Antibody Fv variants against hemagglutinin

The target is hemagglutinin from Gammaproteobacteria, possibly a single domain of it: MKEFLTQPGFGAQIKNSTQKTSQIYQGQSVYKANNNIGQVIKKGDQLYLDGQHKNHLEVFDNKGKFKAVLNLDGTVNQPKTDAAKGRKL

The starting Fv has a heavy chain (HC) and a light chain (LC), each numbered sequentially: VH: QVQLVQSGAEVKKPGSSVKVSCKASGGTLSNYNIHWVRQAPGQGLEWMGIIDVTKGPTYYNQRFKGRVTITADESTSTAYMELSSLRSEDTAVYYCARVDLRREDEIYFDVWGQGTLVTVSS VL: DIVMTQTPLSLSVTPGQPASISCRSSQSLLDNRGKNLLHWYLQKPGQSPQLLIYEASNRFSGVPDRFSGSGSGTDFTLKISRVEAEDVGVYYCMQTDETPFTFGQGTKLEIK

Backbone model:
Amino acid sequence: MKEFLTQPGFGAQIKNSTQKTSQIYQGQSVYKANNNIGQVIKKGDQLYLDGQHKNHLEVFDNKGKFKAVLNLDGTVNQPKTDAAKGRKL
Amino acid sequence: QVQLVQSGAEVKKPGSSVKVSCKASGGTLSNYNIHWVRQAPGQGLEWMGIIDVTKGPTYYNQRFKGRVTITADESTSTAYMELSSLRSEDTAVYYCARVDLRREDEIYFDVWGQGTLVTVSS
Amino acid sequence: DIVMTQTPLSLSVTPGQPASISCRSSQSLLDNRGKNLLHWYLQKPGQSPQLLIYEASNRFSGVPDRFSGSGSGTDFTLKISRVEAEDVGVYYCMQTDETPFTFGQGTKLEIK
Repeated sequence: MKEFLTQPGFGAQIKNSTQKTSQIYQGQSVYKANNNIGQVIKKGDQLYLDGQHKNHLEVFDNKGKFKAVLNLDGTVNQPKTDAAKGRKL
Repeated sequence: QVQLVQSGAEVKKPGSSVKVSCKASGGTLSNYNIHWVRQAPGQGLEWMGIIDVTKGPTYYNQRFKGRVTITADESTSTAYMELSSLRSEDTAVYYCARVDLRREDEIYFDVWGQGTLVTVSS
Repeated sequence: DIVMTQTPLSLSVTPGQPASISCRSSQSLLDNRGKNLLHWYLQKPGQSPQLLIYEASNRFSGVPDRFSGSGSGTDFTLKISRVEAEDVGVYYCMQTDETPFTFGQGTKLEIK
């Protein structure tokens, strides 16, 4: 996660618009959005970096319902999004 | 004052399993994570894993290669750690410790159990 | 894994004198809001660890003000302004920035 947050572009957007929470899911810290980020992430949404490959973000709403998987450039990863439906934080 | 009270010392043979309990006294484990940490004789502290007592998710330090299982019973305010396929190097004091999830952005152990000595010998 | 390195590993102090313990991490422990996810614990002889300092510089409730923490990023220091007999034990730094959470090797404090 920290390595991603040091990258320009989408990494910098996430760095500046989220806060690390005390919640841990699948070994990763959960981040909460303080404002809308791009088209997908809304204020109060929760996200974490995939623990295995660290190449995508999993996004959940403020109630922990799954929303989408994003690539590290901020685009929707549609195959991983479809595979992840029904996950809950 | 909330206390974490652990089960008593155990002597085990190699290849067996041990299950250590950690009970909240004077409070509850609702809204807490319970972590397990061990300390081999004369050595430092090693983090083993975590459970979210209310929601149920666990995560384990991969150094234990699937030998550790952490569970909890919220109704009895008790967490458990089971370590299987015991080896002599698993001889250690095993601690439970808690993190208060009501402090949304703070992870530190505010309460520790008294520790449980597990001795693995032939 | 984040490696935590403490120096010194052993410290012998005359009562009333200051003590200083260093902790270095293999990577920055700053989060994206500038908090240092580094904590200090004391394990007194025969006891479980107890929290002294959280997030590098905040004293936990009930901890005497002779204990202070400082540092940022990768370099952290615990200071005891005037060592007392009750301060004997092993001091550990711990990071909670990423799993697995890791501890320094410990610094044993003894009274000279």

Every structure and effect on binding described here is computed rather than measured.

The first trial makes the change LC p.Asn32Met in CDR-L1 of the starting Fv, our initial template. The asparagine hydrogen-bonds to the backbone of target Lys15 and Thr18, and to the Thr18 side chain. Methionine is predicted to impair binding severely. The variant cannot be placed on the target with confidence, but a plausible reason is that these bonds need a compact polar side chain.

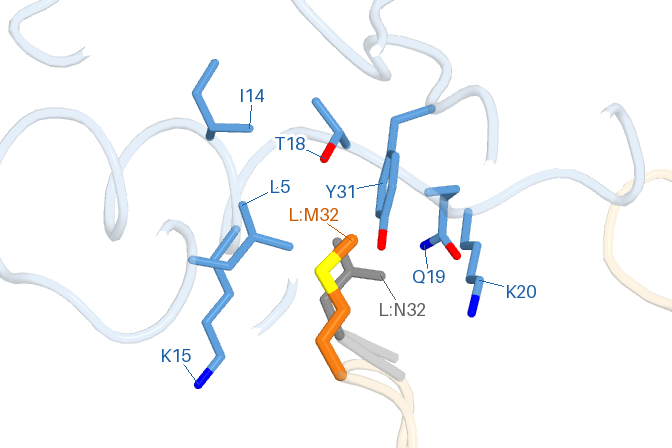
LC p.Asn32Met near target Lys15, Thr18 and Tyr31, with the old side chain in gray, the new one in orange and target residues in blue. Each close-up shows one of several predicted models, with close polar atoms joined by dashes; the text counts only contacts that most of the models share.

Next, LC p.Phe101Ile replaces a CDR-L3 ring that rests against target Ile24. This is predicted to diminish binding. The isoleucine makes no lasting contact, and HC Ile107 also leaves target Ile24, although LC Asn32 picks up target Tyr31. The shorter side chain probably leaves this hydrophobic patch underpacked.

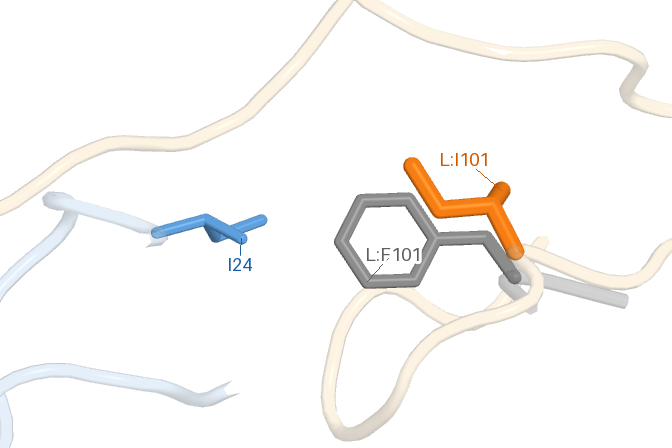
LC p.Phe101Ile beside target Ile24.

LC p.Ser28Gly and LC p.Arg33Tyr come together in CDR-L1, where the serine backbone hydrogen-bonds to target Lys2 and the arginine lies against target Gln19. The pair is predicted to impair binding. Glycine keeps the backbone bond, while tyrosine spreads over target Lys15, Thr18, Lys20 and Tyr31 and hydrogen-bonds to Thr18. However, LC Asn32 loses its bonds to the backbone of target Lys15 and Thr18. That loss may outweigh the added packing, though neither change is tested alone.

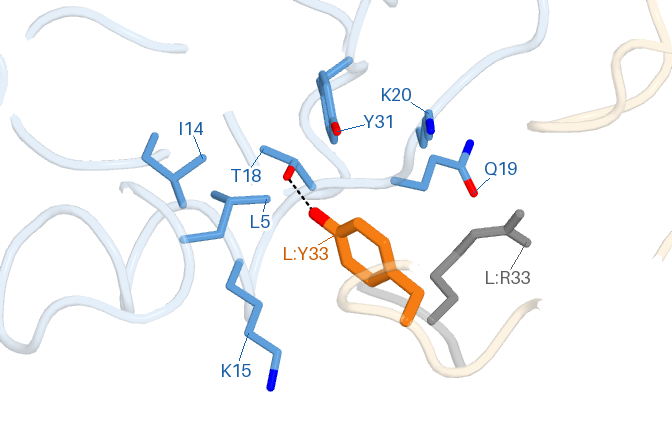
LC p.Arg33Tyr among target Lys15, Thr18, Gln19, Lys20 and Tyr31.

The next trial combines HC p.Arg103Leu in CDR-H3 with LC p.Asp97Leu in CDR-L3. The arginine backbone bonds to target Ser22, and the aspartate forms salt bridges with target Lys2 and Lys20. Together the changes are predicted to diminish binding. The Fv docks differently, with LC Leu97 making backbone bonds to target Gln26 and Gly27, and HC Leu103 finding no stable partner. Removing the charge that pairs with the lysines may favor the shift, but the HC change could contribute too.

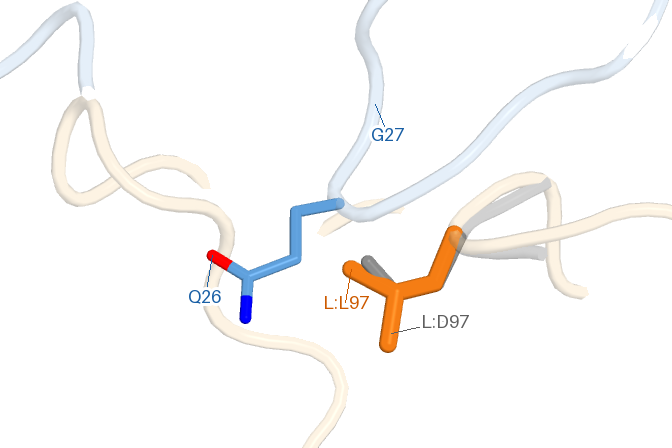
LC p.Asp97Leu with target Gln26 and Gly27, the template superposed on the variant's pose.

Back in CDR-L1, LC p.Asp31Tyr alters a residue that only grazes target Lys2 and Lys20. It is predicted to impair binding greatly, and no reliable docking emerges. Such light contacts do not explain so large an effect. Perhaps the loop needs a small acidic residue near these lysines.

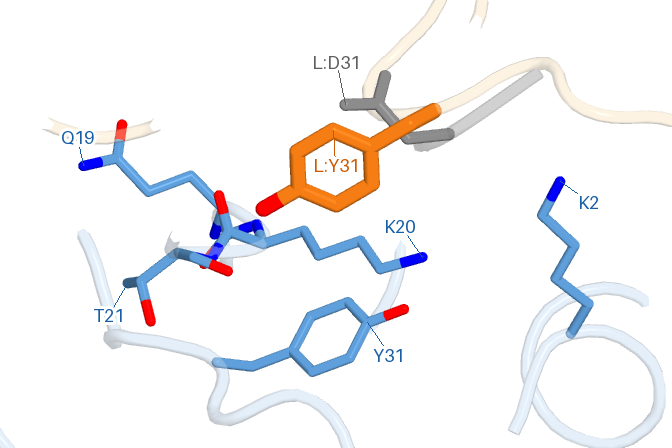
LC p.Asp31Tyr near target Lys2 and Lys20, the variant superposed on the template's pose.

One position earlier, LC p.Leu30Tyr replaces a leucine whose backbone hydrogen-bonds to target Lys2. Binding is predicted to be essentially unchanged, and the template keeps its leucine. Tyrosine makes the same bond, presumably because a main-chain contact asks little of the side chain.

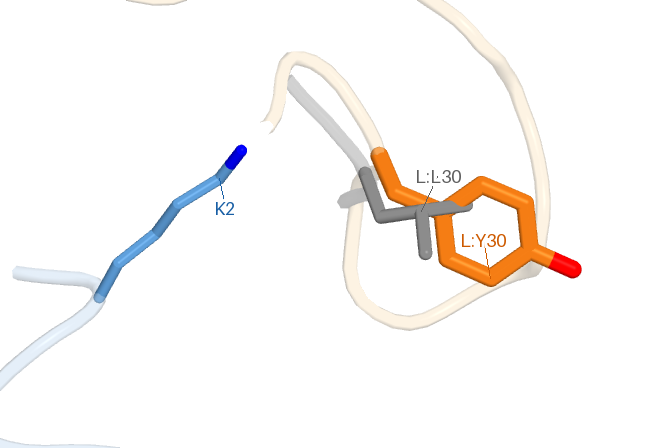
LC p.Leu30Tyr beside target Lys2.

LC p.Leu37Asp, also in CDR-L1, puts an acid where leucine leans on target Lys20. The change is predicted to improve binding, and this variant becomes the template. The aspartate forms a salt bridge with that lysine, as does a backbone hydrogen bond from LC Thr96 help to hold it. LC Asn32 adds a bond to the backbone of target Lys20 and packing against target Tyr31. A carboxylate probably suits the lysine's charged tip better than a hydrocarbon does.

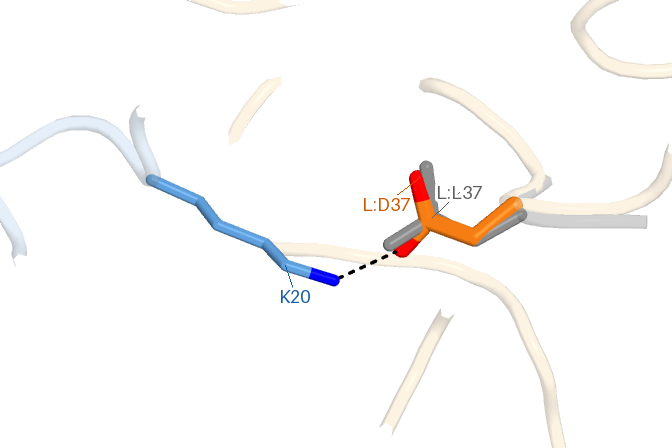
LC p.Leu37Asp beside target Lys20.

On this template, HC p.Leu101His changes a CDR-H3 residue in glancing contact with target Ser22. It is predicted to diminish binding. Histidine has no persistent partner, HC Ile50 and HC Pro57 come away from target Ile24 and Tyr25 respectively, and the LC Thr96 bond disappears. These scattered losses suggest that the leucine helps position the neighboring loops.

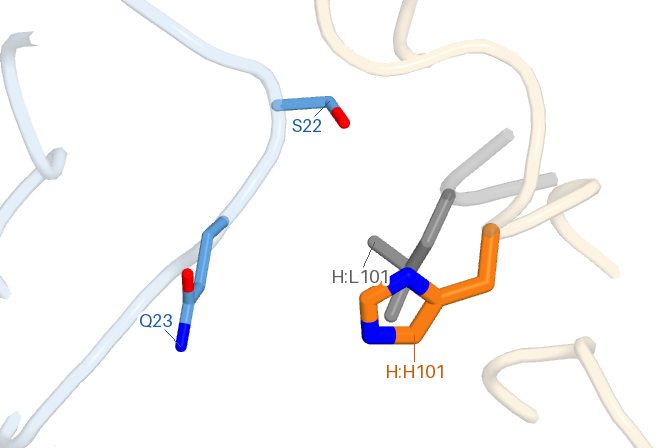
HC p.Leu101His near target Ser22 and Gln23.

LC p.Leu30Trp and LC p.Asp31Ser are then tried together. The leucine backbone bonds to target Lys2, and the aspartate now sits against target Lys20. This combination is predicted to diminish binding sharply. Tryptophan retains the backbone bond, but serine only brushes the lysines, and LC Thr96 loses its bond to target Lys20. The earlier single changes at these positions make loss of the aspartate the likelier cause, although the bulk of tryptophan cannot be excluded.

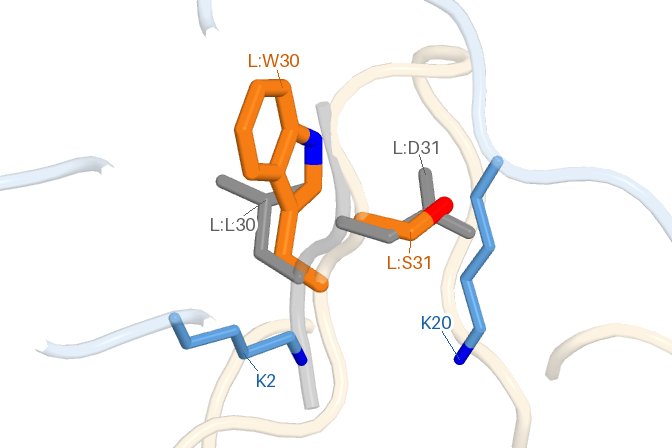
LC p.Leu30Trp and LC p.Asp31Ser with target Lys2 and Lys20.

In CDR-H3, HC p.Asp105Gly removes a side chain that skims target Lys20, Thr21 and Ser22. This is predicted to boost binding and is carried forward. The backbones of HC Gly105 and HC Glu106 now bond to target Ser22 in place of HC Glu104. LC Asp31 gains a salt bridge with target Lys20, although that lysine loses its bond to LC Thr96 and has the like charge of LC Arg33 nearby. Shedding a poorly paired carboxylate from an acidic stretch may let the loop settle more comfortably.

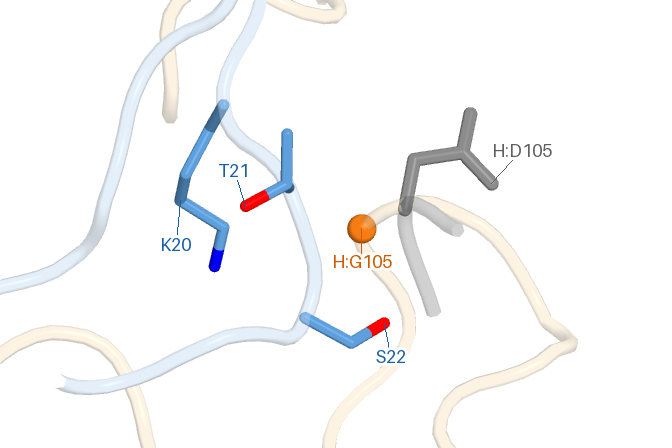
HC p.Asp105Gly alongside target Lys20, Thr21 and Ser22.

HC p.Tyr108Phe takes the hydroxyl off a CDR-H3 residue with no consistent target contact. It is predicted to leave binding much as it was, and is not retained. Phenylalanine likewise stays clear of the target, and LC Arg33 loses its packing against target Lys20. The hydroxyl seems to matter little.

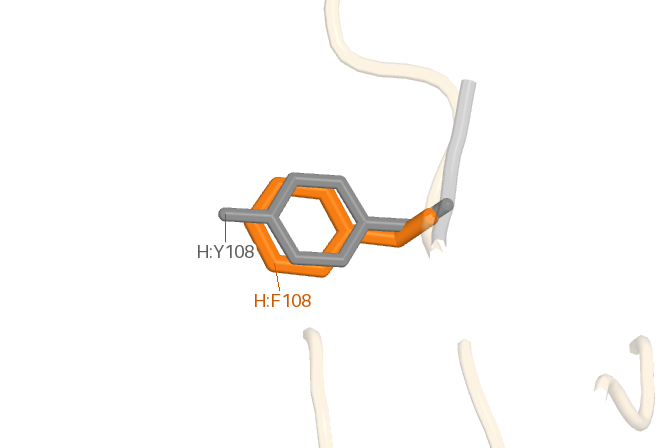
HC p.Tyr108Phe, with no target residue close enough to be drawn.

LC p.Asp97Phe replaces the CDR-L3 aspartate, which in this template both packs against target Lys2 and forms a salt bridge with it. The change is predicted to impair binding. The ring still touches the lysine, but the salt bridge goes, along with the backbone bonds from LC Ser28 and LC Leu30. New bonds from LC Gln27 to target Lys2 and from HC Gly105 to target Lys20 apparently do not compensate. As the leucine variant also suggests, this site seems to need the negative charge.

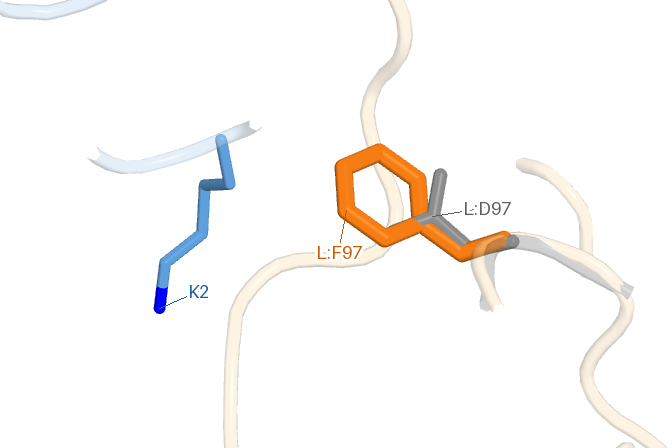
LC p.Asp97Phe beside target Lys2.

Another trial pairs HC p.Pro57His in CDR-H2 with HC p.Gly105Thr in CDR-H3. The proline contacts target Tyr25, and the glycine backbone bonds to target Ser22. The pair is predicted to improve binding, and both changes enter the template. Histidine keeps target Tyr25 and reaches target Leu89, whose backbone also gains a hydrogen bond from HC Lys55. Threonine packs against target Gln19. Bonding to target Ser22 returns to HC Glu104 from HC Arg103 and HC Glu106, while HC Ile107 leaves target Ile24. The wider footprint may explain the gain, but neither change can be credited separately.

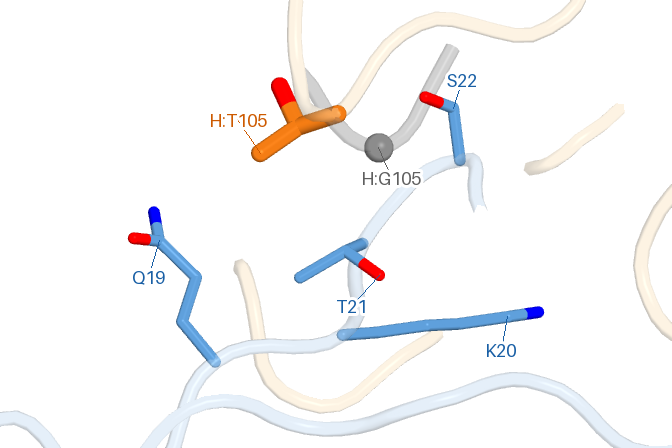
HC p.Gly105Thr alongside target Gln19, Lys20, Thr21 and Ser22.

LC p.Asn32Tyr revisits the CDR-L1 asparagine, which now bonds to the backbone of target Lys15, Thr18 and Lys20 and to the Thr18 side chain, and touches target Tyr31. Tyrosine is predicted to impair binding severely. It packs broadly, reaching target Leu5, and bonds to the backbone of target Thr18, Gln19 and Lys20. Yet the bonds to target Lys15 and the Thr18 side chain vanish, and LC Asp31 and LC Asp97 give up some contact with target Lys20 or Lys2. As with methionine, a larger residue seems unable to reproduce the amide's fit.

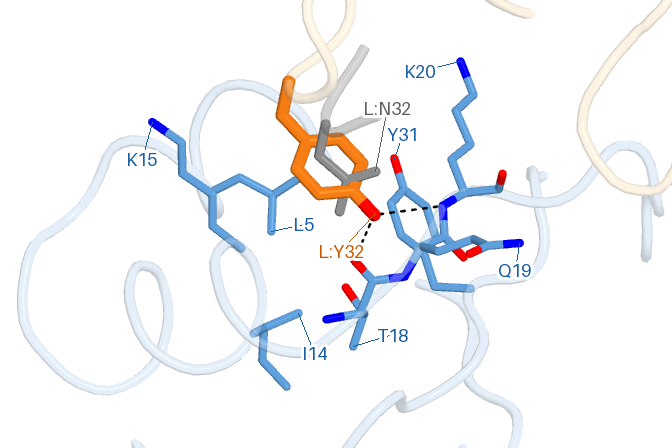
LC p.Asn32Tyr among target Leu5, Lys15, Thr18, Gln19, Lys20 and Tyr31.

In CDR-H2, HC p.Tyr59Phe alters a ring lying across target Gln26 and Gly27. It is predicted to have no appreciable effect on binding, so the template stays as it is. Phenylalanine covers the same residues, which suggests that the ring supplies the contact and the hydroxyl is dispensable.

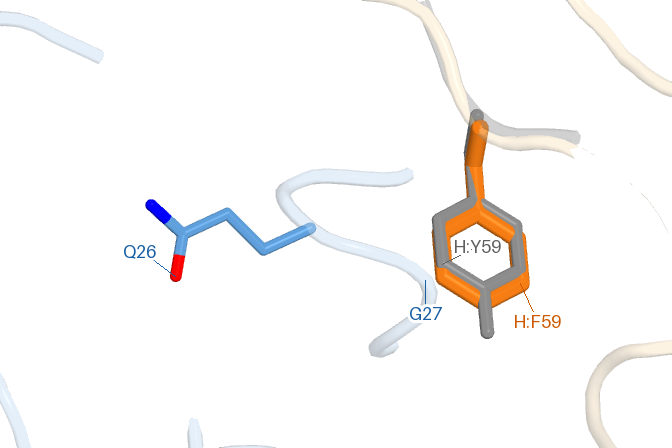
HC p.Tyr59Phe beside target Gln26 and Gly27.

HC p.Glu106Leu in CDR-H3 is combined with LC p.Phe101Trp in CDR-L3. In this template the glutamate has only marginal contact with target Ser22, as does the phenylalanine with target Ile24. The combination is predicted to diminish binding. Leucine remains peripheral, while tryptophan packs against target Ile24, HC Glu104 gains a salt bridge with target Lys32, and LC Thr96 bonds again to target Lys20. These added contacts do not account for the result, and either change could be responsible.

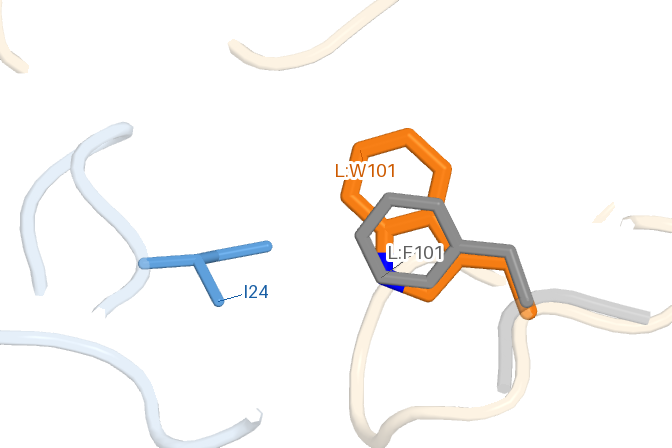
LC p.Phe101Trp beside target Ile24.

The best design overall carries LC p.Leu37Asp, HC p.Pro57His and HC p.Asp105Thr, the last by way of glycine. Together they are predicted to boost binding greatly over the starting Fv.

Its sequence is: VH: QVQLVQSGAEVKKPGSSVKVSCKASGGTLSNYNIHWVRQAPGQGLEWMGIIDVTKGHTYYNQRFKGRVTITADESTSTAYMELSSLRSEDTAVYYCARVDLRRETEIYFDVWGQGTLVTVSS VL: DIVMTQTPLSLSVTPGQPASISCRSSQSLLDNRGKNDLHWYLQKPGQSPQLLIYEASNRFSGVPDRFSGSGSGTDFTLKISRVEAEDVGVYYCMQTDETPFTFGQGTKLEIK

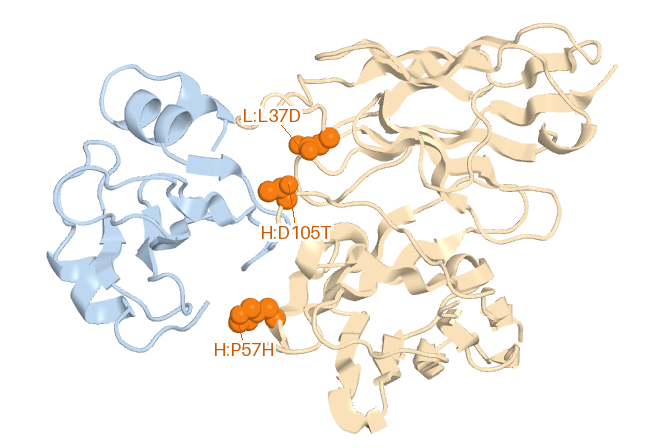
The whole final complex, with the target in pale blue, the binder in pale orange and the side chains that differ from the start as orange spheres.

The predictions favor a binder that meets target Lys2 and Lys20 with short acidic side chains, namely LC Asp37, LC Asp97 and probably LC Asp31. They also favor the compact amide of LC Asn32, hydrogen-bonded to target Lys15, Thr18 and Lys20. Along the target loop from Ser22 to Gly27, they favor backbone bonds from CDR-H3 and nonpolar packing from HC Ile50 and a tyrosine or phenylalanine at HC position 59, with HC Leu101 and LC Phe101 retained. At HC position 105 a small uncharged residue is preferred to aspartate, and threonine there does best in company with HC His57, which extends the interface to target Leu89.

The changes to avoid, on these predictions, are hydrophobic or aromatic replacements for LC Asp31 and LC Asp97, larger residues in place of LC Asn32, isoleucine at LC position 101 and histidine at HC position 101. Extra packing is not expected to help when it costs the polar contacts around target Lys2, Thr18 and Lys20.